Q: The target is a phage protein with this sequence: MEFKGTEGKWEIMMDGDEIKIIQADSLENGAGWRSYIAICEEVQCIEDANLIAAAPDLLEALQLLLKQSKNRTTTTYPEWYGAVNKGLAAIRKALGDK

The starting design is a 77-residue minibinder: SNHRVVVTFKITTKSPKAKRYIEKAAERFKERIEKKGITDIHEIRKLARKEAKRLVKYWKDKGVKVDIFLVKKYKPQ

In silico complex, binder last:
Amino acid sequence: MEFKGTEGKWEIMMDGDEIKIIQADSLENGAGWRSYIAICEEVQCIEDANLIAAAPDLLEALQLLLKQSKNRTTTTYPEWYGAVNKGLAAIRKALGDK
Amino acid sequence: SNHRVVVTFKITTKSPKAKRYIEKAAERFKERIEKKGITDIHEIRKLARKEAKRLVKYWKDKGVKVDIFLVKKYKPQ
Repeated sequence: MEFKGTEGKWEIMMDGDEIKIIQADSLENGAGWRSYIAICEEVQCIEDANLIAAAPDLLEALQLLLKQSKNRTTTTYPEWYGAVNKGLAAIRKALGDK
Repeated sequence: SNHRVVVTFKITTKSPKAKRYIEKAAERFKERIEKKGITDIHEIRKLARKEAKRLVKYWKDKGVKVDIFLVKKYKPQ
């Protein structure tokens, strides 16, 4: 299955008091102008923003864990721990940890 | 593709004349992108950046400060 929305990682951008979710690394600045690719704007609290920004990470981790679970006879120990670590990192991002 | 890229120009200026000018330029920019069938996000970003730079310089040369935020979104066709 392939995600067909805005690709890549997402990140939080603070714009004054506004909380926005943008495509990671899409912010460009110049003299008198700036540009970004928006996912959503006017997020109501940082906790919601953290979860939304982590959505691509969570999806990727879940897909990898499911793949490793289906390939149990061919999945190596490092591959399994790699999938688990990716899931832990995605959860930390979703919860606003570190 | 299943999506198109929409570019919005958010304009900050004390000049109503500059605001109207830039709003019209933004509409013409969007029409050009559509007529030429440009759908690649990287090409659209490059073209929008050039247009914003042109507009900022045009009004700066007239002593008018403008700030342009280019907000890009994916929209379903």

How does it sit on the target?

A: Its second strand pairs backbone to backbone with the target from Gly32 to Ala38, while its second helix lies against target Glu28, Trp33 and Ile37. All structures here are predicted, and the binding outcomes are computed from them, not measured.

Q: Binder Leu70, in that strand, pairs with target Arg34 and Tyr36 and touches Ser35. Is Leu70 to Glu an upgrade over the start, our first reference?

A: No, it's a predicted downgrade. No reliable bound arrangement emerges, perhaps because a charge is costly to bury beside target Ser35.

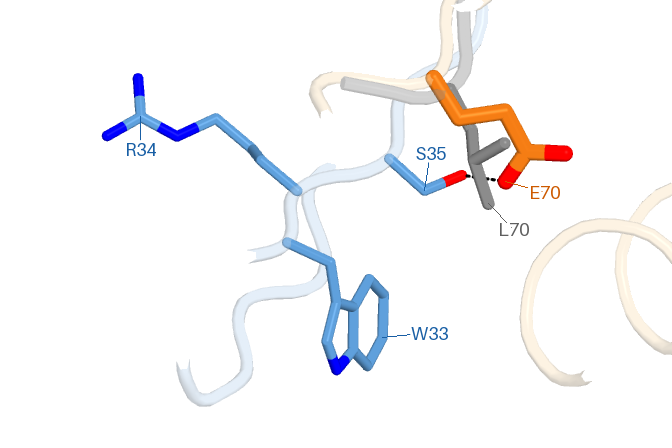
Leu70 to Glu near target Trp33, Arg34 and Ser35, with the old side chain gray, the new one orange and target residues blue. In every panel, a dashed line is a polar contact in that particular model; the discussion ignores those that don't recur across predictions.

Q: On the binder's helix, Arg45 forms a salt bridge with target Glu28, hydrogen-bonds to the Ser26 backbone and touches Ile37. Is binding lost with Arg45 to Tyr?

A: Yes, predicted binding declines sharply. The candidate cannot be placed with confidence; a rigid ring may fit poorly here.

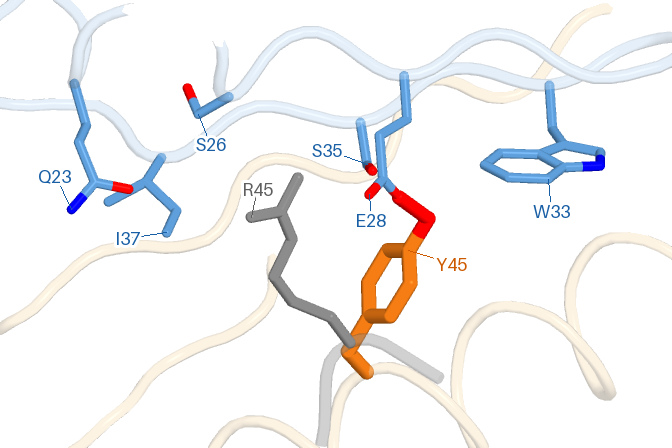
Arg45 to Tyr, with target Ser26, Glu28, Ser35 and Ile37.

Q: Binder Lys72 pairs with target Tyr36 and Ala38, hydrogen-bonds to Ser35 and touches Ile37. After Lys72 to Leu, does the binder bind more or less avidly?

A: More avidly, the prediction suggests, and this becomes the reference. The Ser35 bond goes, but the pairing and Ile37 contact remain. Leucine probably suits that nonpolar neighbor better.

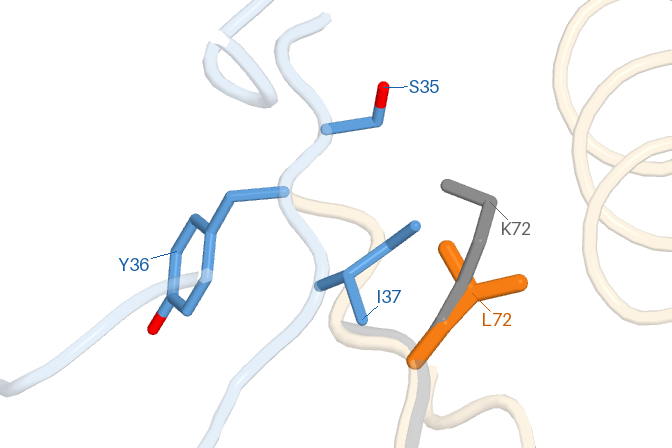
Lys72 to Leu, with target Ser35, Tyr36 and Ile37.

Q: Binder Arg45 still contacts target Ser26, Glu28 and Ile37. Assess whether Arg45 to Asp damages binding.

A: It doesn't; predicted binding is stable, and the reference stays. Aspartate trades those contacts for a hydrogen bond to target Ser35, while binder Arg49 settles against target Glu28. The Arg45 salt bridge appears dispensable.

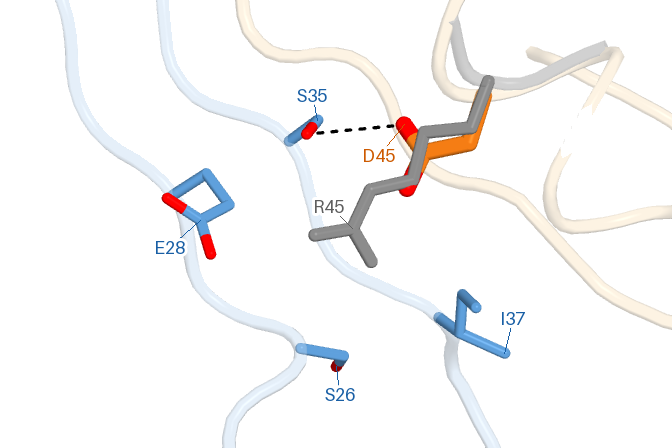
Arg45 to Asp, with target Ser26, Glu28, Ser35 and Ile37.

Q: Binder Ile68 pairs with the backbone of target Gly32 and Arg34. If the Ile68 to Asp candidate were made, would it lose grip?

A: Yes, its grip is expected to loosen greatly. Pairing shifts from target Arg34 to Trp33, and packing against target Ile37 and Ala38 is reduced. Aspartate, a poor strand former, may unsettle the whole edge.

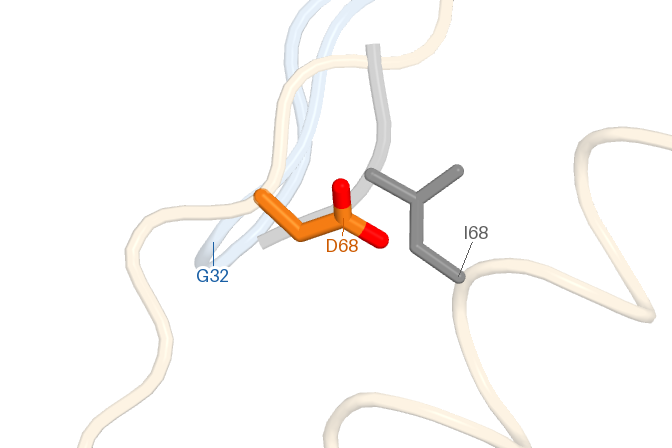
Ile68 to Asp, with target Gly32.

Q: Binder Val56, on the helix, touches target Gly32, and binder Leu70 meets target Ser35. Say we engineered in Val56 to Arg and Leu70 to Tyr. Gain, loss, or no real change?

A: A large predicted loss, with no dependable placement of the binder. Either larger side chain could crowd the interface, so neither takes the blame alone.

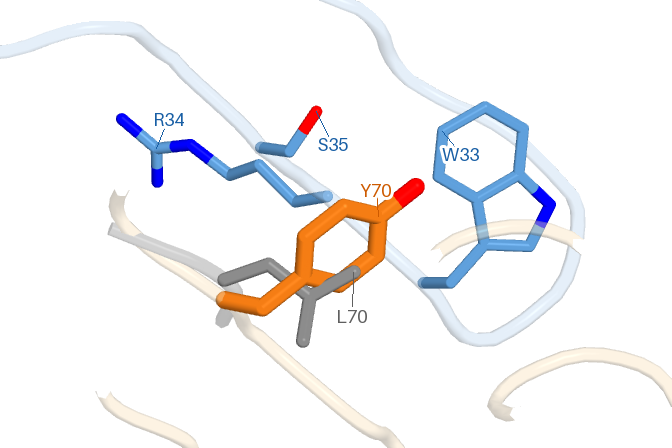
Leu70 to Tyr, with target Trp33, Arg34 and Ser35.

Q: Binder Ile68 meets target Gly32 and Arg34 only through its backbone. Is Ile68 to Tyr an upgrade over the reference?

A: No, it's a computed downgrade. The pairing holds and the ring even reaches target Trp33, so the contacts don't explain the decline.

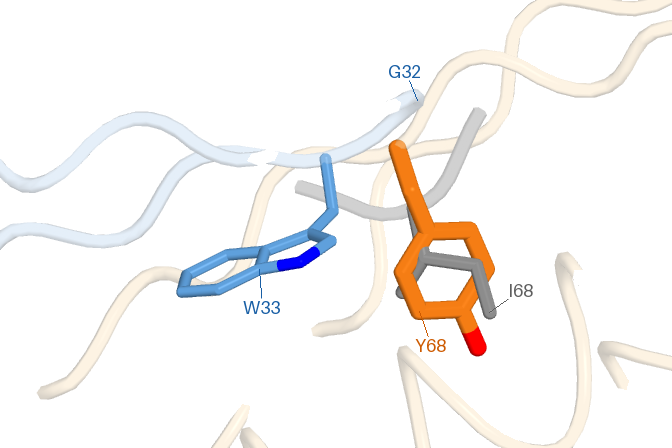
Ile68 to Tyr, with target Gly32 and Trp33.

Q: Farther along the binder's strand, Tyr74 rests against Thr6 in a target loop. Is binding lost with Tyr74 to Asn?

A: No, it's preserved in the prediction, and the reference stands. Asparagine hydrogen-bonds to Thr6 instead, suggesting the ring is not essential.

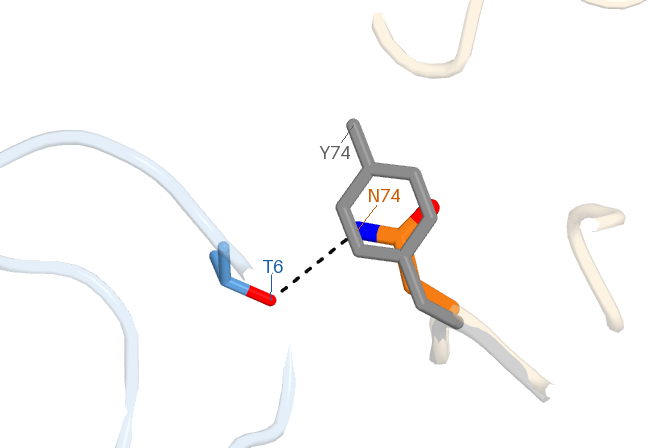
Tyr74 to Asn, with target Thr6.

Q: Lys53 on the binder's helix leans on target Trp33. After Lys53 to Ile, is binding more or less avid?

A: Apparently neither; modelled binding looks unchanged, so lysine stays. Isoleucine touches the same ring, which probably just needs some hydrocarbon beside it.

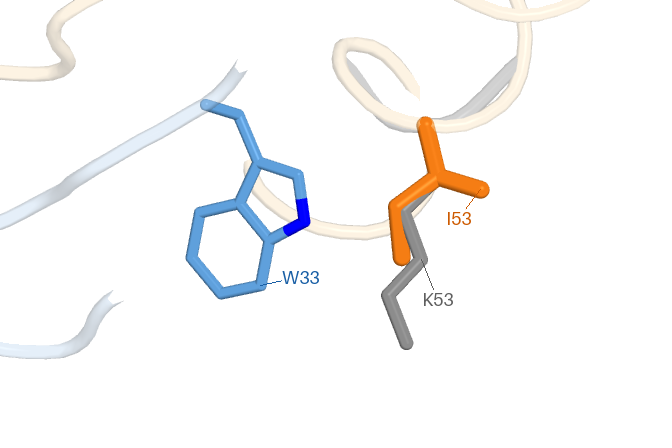
Lys53 to Ile, with target Trp33.

Q: Phe69 in the binder's strand lies against target Arg34 and Tyr36. Assess whether Phe69 to Glu damages binding.

A: It doesn't; predicted binding improves, and Glu69 joins Leu72 in the reference. Glutamate keeps both contacts, forms salt bridges with target Lys20 and Arg34, and hydrogen-bonds to Tyr36. Matching this positive patch seems to outweigh repulsion from target Asp15 nearby.

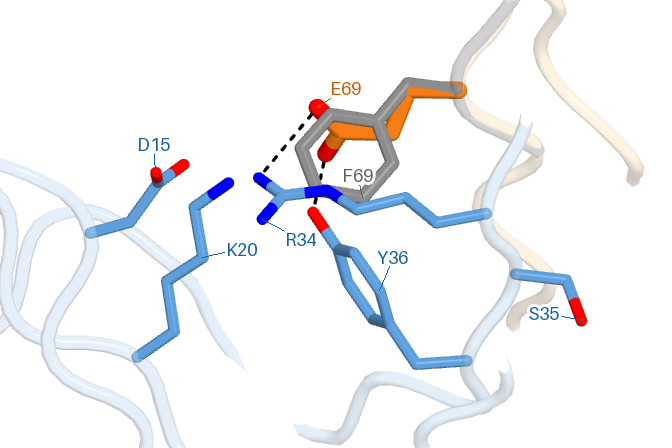
Phe69 to Glu, with target Asp15, Lys20, Arg34 and Tyr36.

Q: Binder Ile68 still pairs with target Gly32 and Arg34. Would an Ile68 to Val candidate lose grip?

A: No, its predicted grip stays the same, as does the reference. The backbone bonds persist, plausibly because valine shares isoleucine's branched, strand-favoring shape, which aspartate and tyrosine lack.

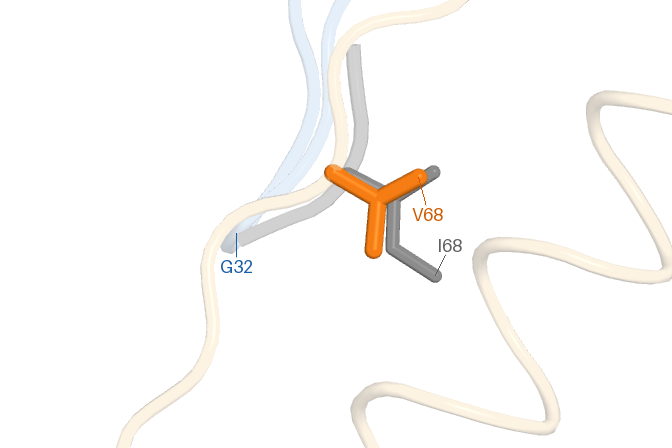
Ile68 to Val, with target Gly32.

Q: Binder Arg45 now contacts target Ser26, Glu28 and Ser35, and binder Tyr74 touches target Thr6. Say we combined Arg45 to Gln with Tyr74 to Leu. Gain, loss, or no real change?

A: A predicted gain, and both enter the reference. Glutamine gives up the salt bridge, keeps hydrogen bonds to target Ser26 and Ser35, and touches Glu28 and Ile37. Leucine covers target Gly5 and Thr6, and binder His42 gains a hydrogen bond to target Gln23. The fit may be closer, but neither replacement can be credited alone.

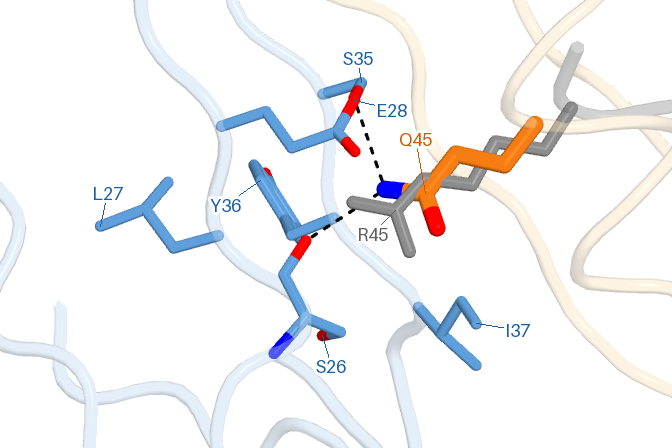
Arg45 to Gln, with target Ser26, Glu28, Ser35 and Ile37.

Q: Binder Leu70 pairs with target Arg34 and Tyr36 and sits against Ser35. Is Leu70 to Ile an upgrade?

A: No, it's a predicted sideways move, and leucine stays. The contacts are the same, as seems natural for an equally sized nonpolar residue.

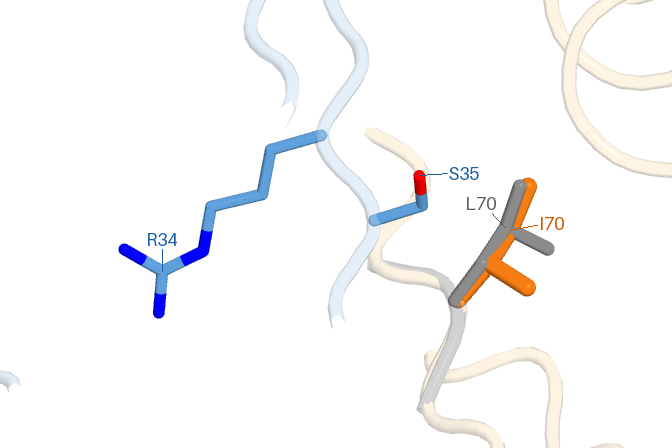
Leu70 to Ile, with target Arg34 and Ser35.

Q: Ile41 on the binder's helix touches target Ile37, and binder Leu70 touches target Ser35. Is binding lost with Ile41 to Val plus Leu70 to Met?

A: No, computed binding is preserved, and neither is carried forward. Both retain their contacts, suggesting some latitude among nonpolar side chains.

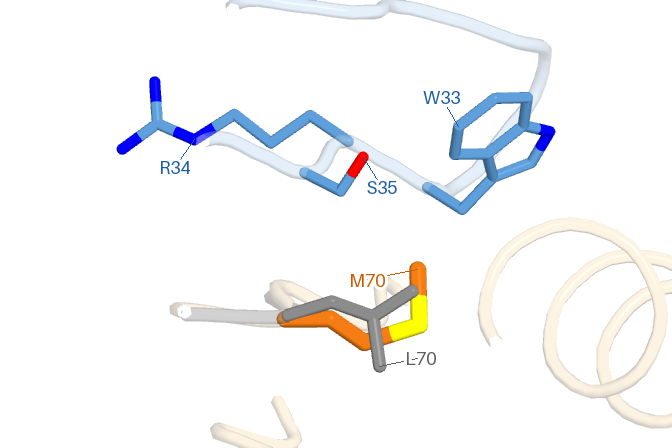
Leu70 to Met, with target Trp33, Arg34 and Ser35.

Q: Binder Ile68 pairs with target Gly32 and Arg34, while binder Leu72 rests on target Ile37. After Ile68 to Leu and Leu72 to Phe, is binding more or less avid?

A: Less avid, by the prediction. The pairing survives and phenylalanine spreads across target Ser35, Tyr36 and Ile37, but binder His42 and Gln45 lose their bonds to target Gln23 and Ser26. The ring may nudge the helix away, though Leu68 could also contribute.

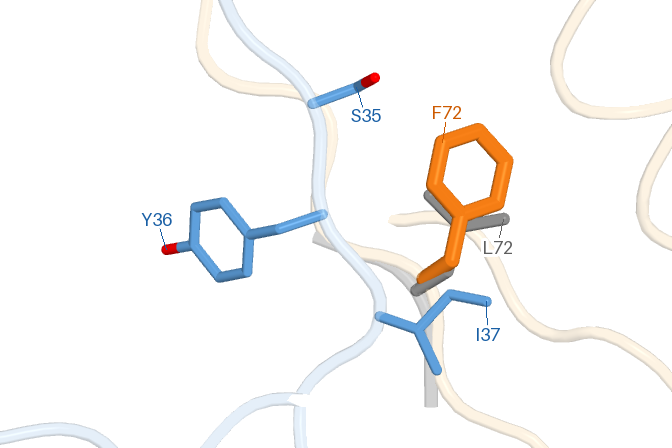
Leu72 to Phe, with target Ser35, Tyr36 and Ile37.

Q: Staying with binder Leu72 against target Ile37, assess whether Leu72 to Met damages binding.

A: It doesn't; modelled binding is stable, and leucine is kept. Methionine also touches target Tyr36, but covering Ile37 with a nonpolar chain may be enough.

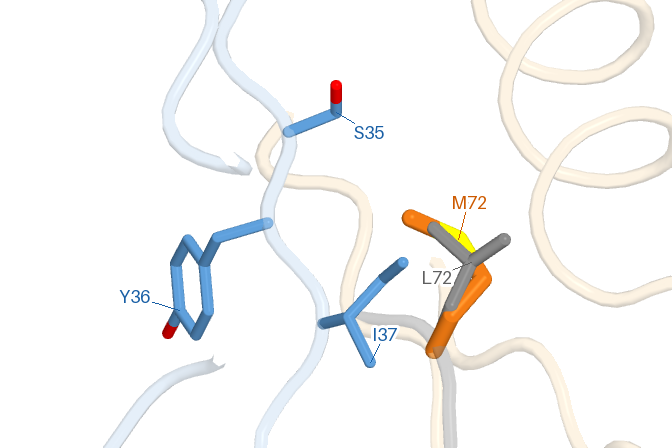
Leu72 to Met, with target Ser35, Tyr36 and Ile37.

Q: Binder Ile41 also contacts target Ile37. If Ile41 to Val were made alone, would the binder lose grip?

A: No, its expected grip is the same, so the reference holds. Valine still reaches Ile37, and the missing carbon seems unimportant.

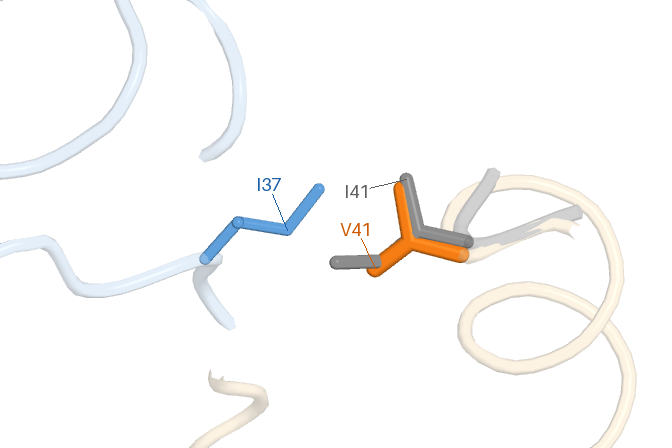
Ile41 to Val, with target Ile37.

Q: Lys10, in the binder's first strand, forms a salt bridge with target Glu41 near the like-charged target Lys20. Binder Gln45 hydrogen-bonds to target Ser26 and Ser35. Say we introduced Lys10 to Arg and Gln45 to Tyr. Gain, loss, or no real change?

A: A predicted loss. Arginine reproduces lysine's contacts and tyrosine still bonds to both serines, but the helix loses its bond to target Gln23 and some packing against Glu28 and Trp33. Tyrosine is the likelier cause, given its earlier showing, though this pair doesn't isolate it.

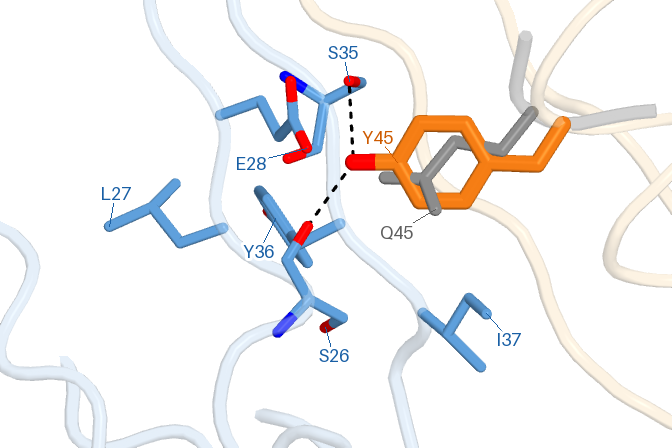
Gln45 to Tyr, with target Ser26, Glu28, Ser35, Tyr36 and Ile37.

Q: Back at binder Ile41, beside target Ile37, is Ile41 to Leu an upgrade?

A: No, it's a sideways move in the prediction, and isoleucine stays. Leucine makes the same contact, so the exact branching probably matters little here.

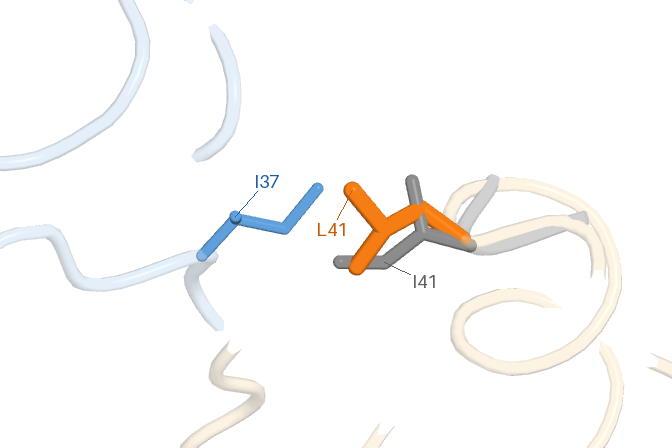
Ile41 to Leu, with target Ile37.

Q: Which candidate is best overall?

A: The one combining Arg45 to Gln, Phe69 to Glu, Lys72 to Leu and Tyr74 to Leu. It has a confidently modelled interface and is predicted to bind far better than the start.

Its sequence is: SNHRVVVTFKITTKSPKAKRYIEKAAERFKERIEKKGITDIHEIQKLARKEAKRLVKYWKDKGVKVDIELVLKLKPQ

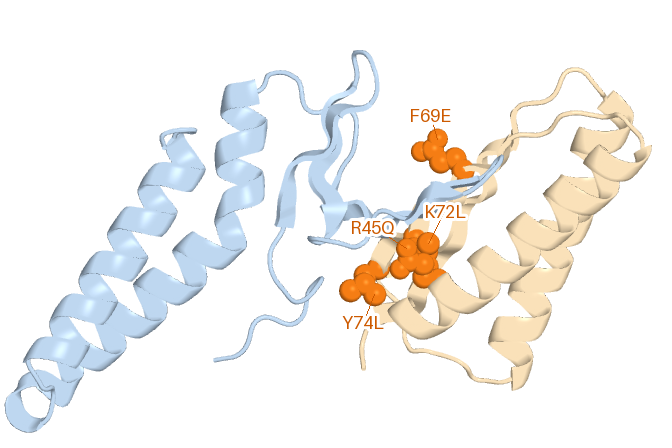
The final complex, with the target pale blue, the binder pale orange and side chains that differ from the start as orange spheres.

Q: What does this target want from a binder?

A: The predictions favor a strand that pairs with target Gly32 to Ala38 through binder positions 68, 70 and 72. They prefer isoleucine or valine at 68, leucine, isoleucine or methionine at 70, and leucine or methionine at 72. Glutamate at 69 suits target Lys20, Arg34 and Tyr36.

On the binder's helix, they favor keeping an aliphatic residue at 41 against target Ile37 and cover over target Trp33. A polar, nonaromatic residue suits 45, with glutamine doing best in combination with leucine at 74. They argue against tyrosine at 45 or 68, aspartate at 68 and glutamate at 70. Arginine at 56, tyrosine at 70 and phenylalanine at 72 also warrant caution, though each appears only alongside another replacement.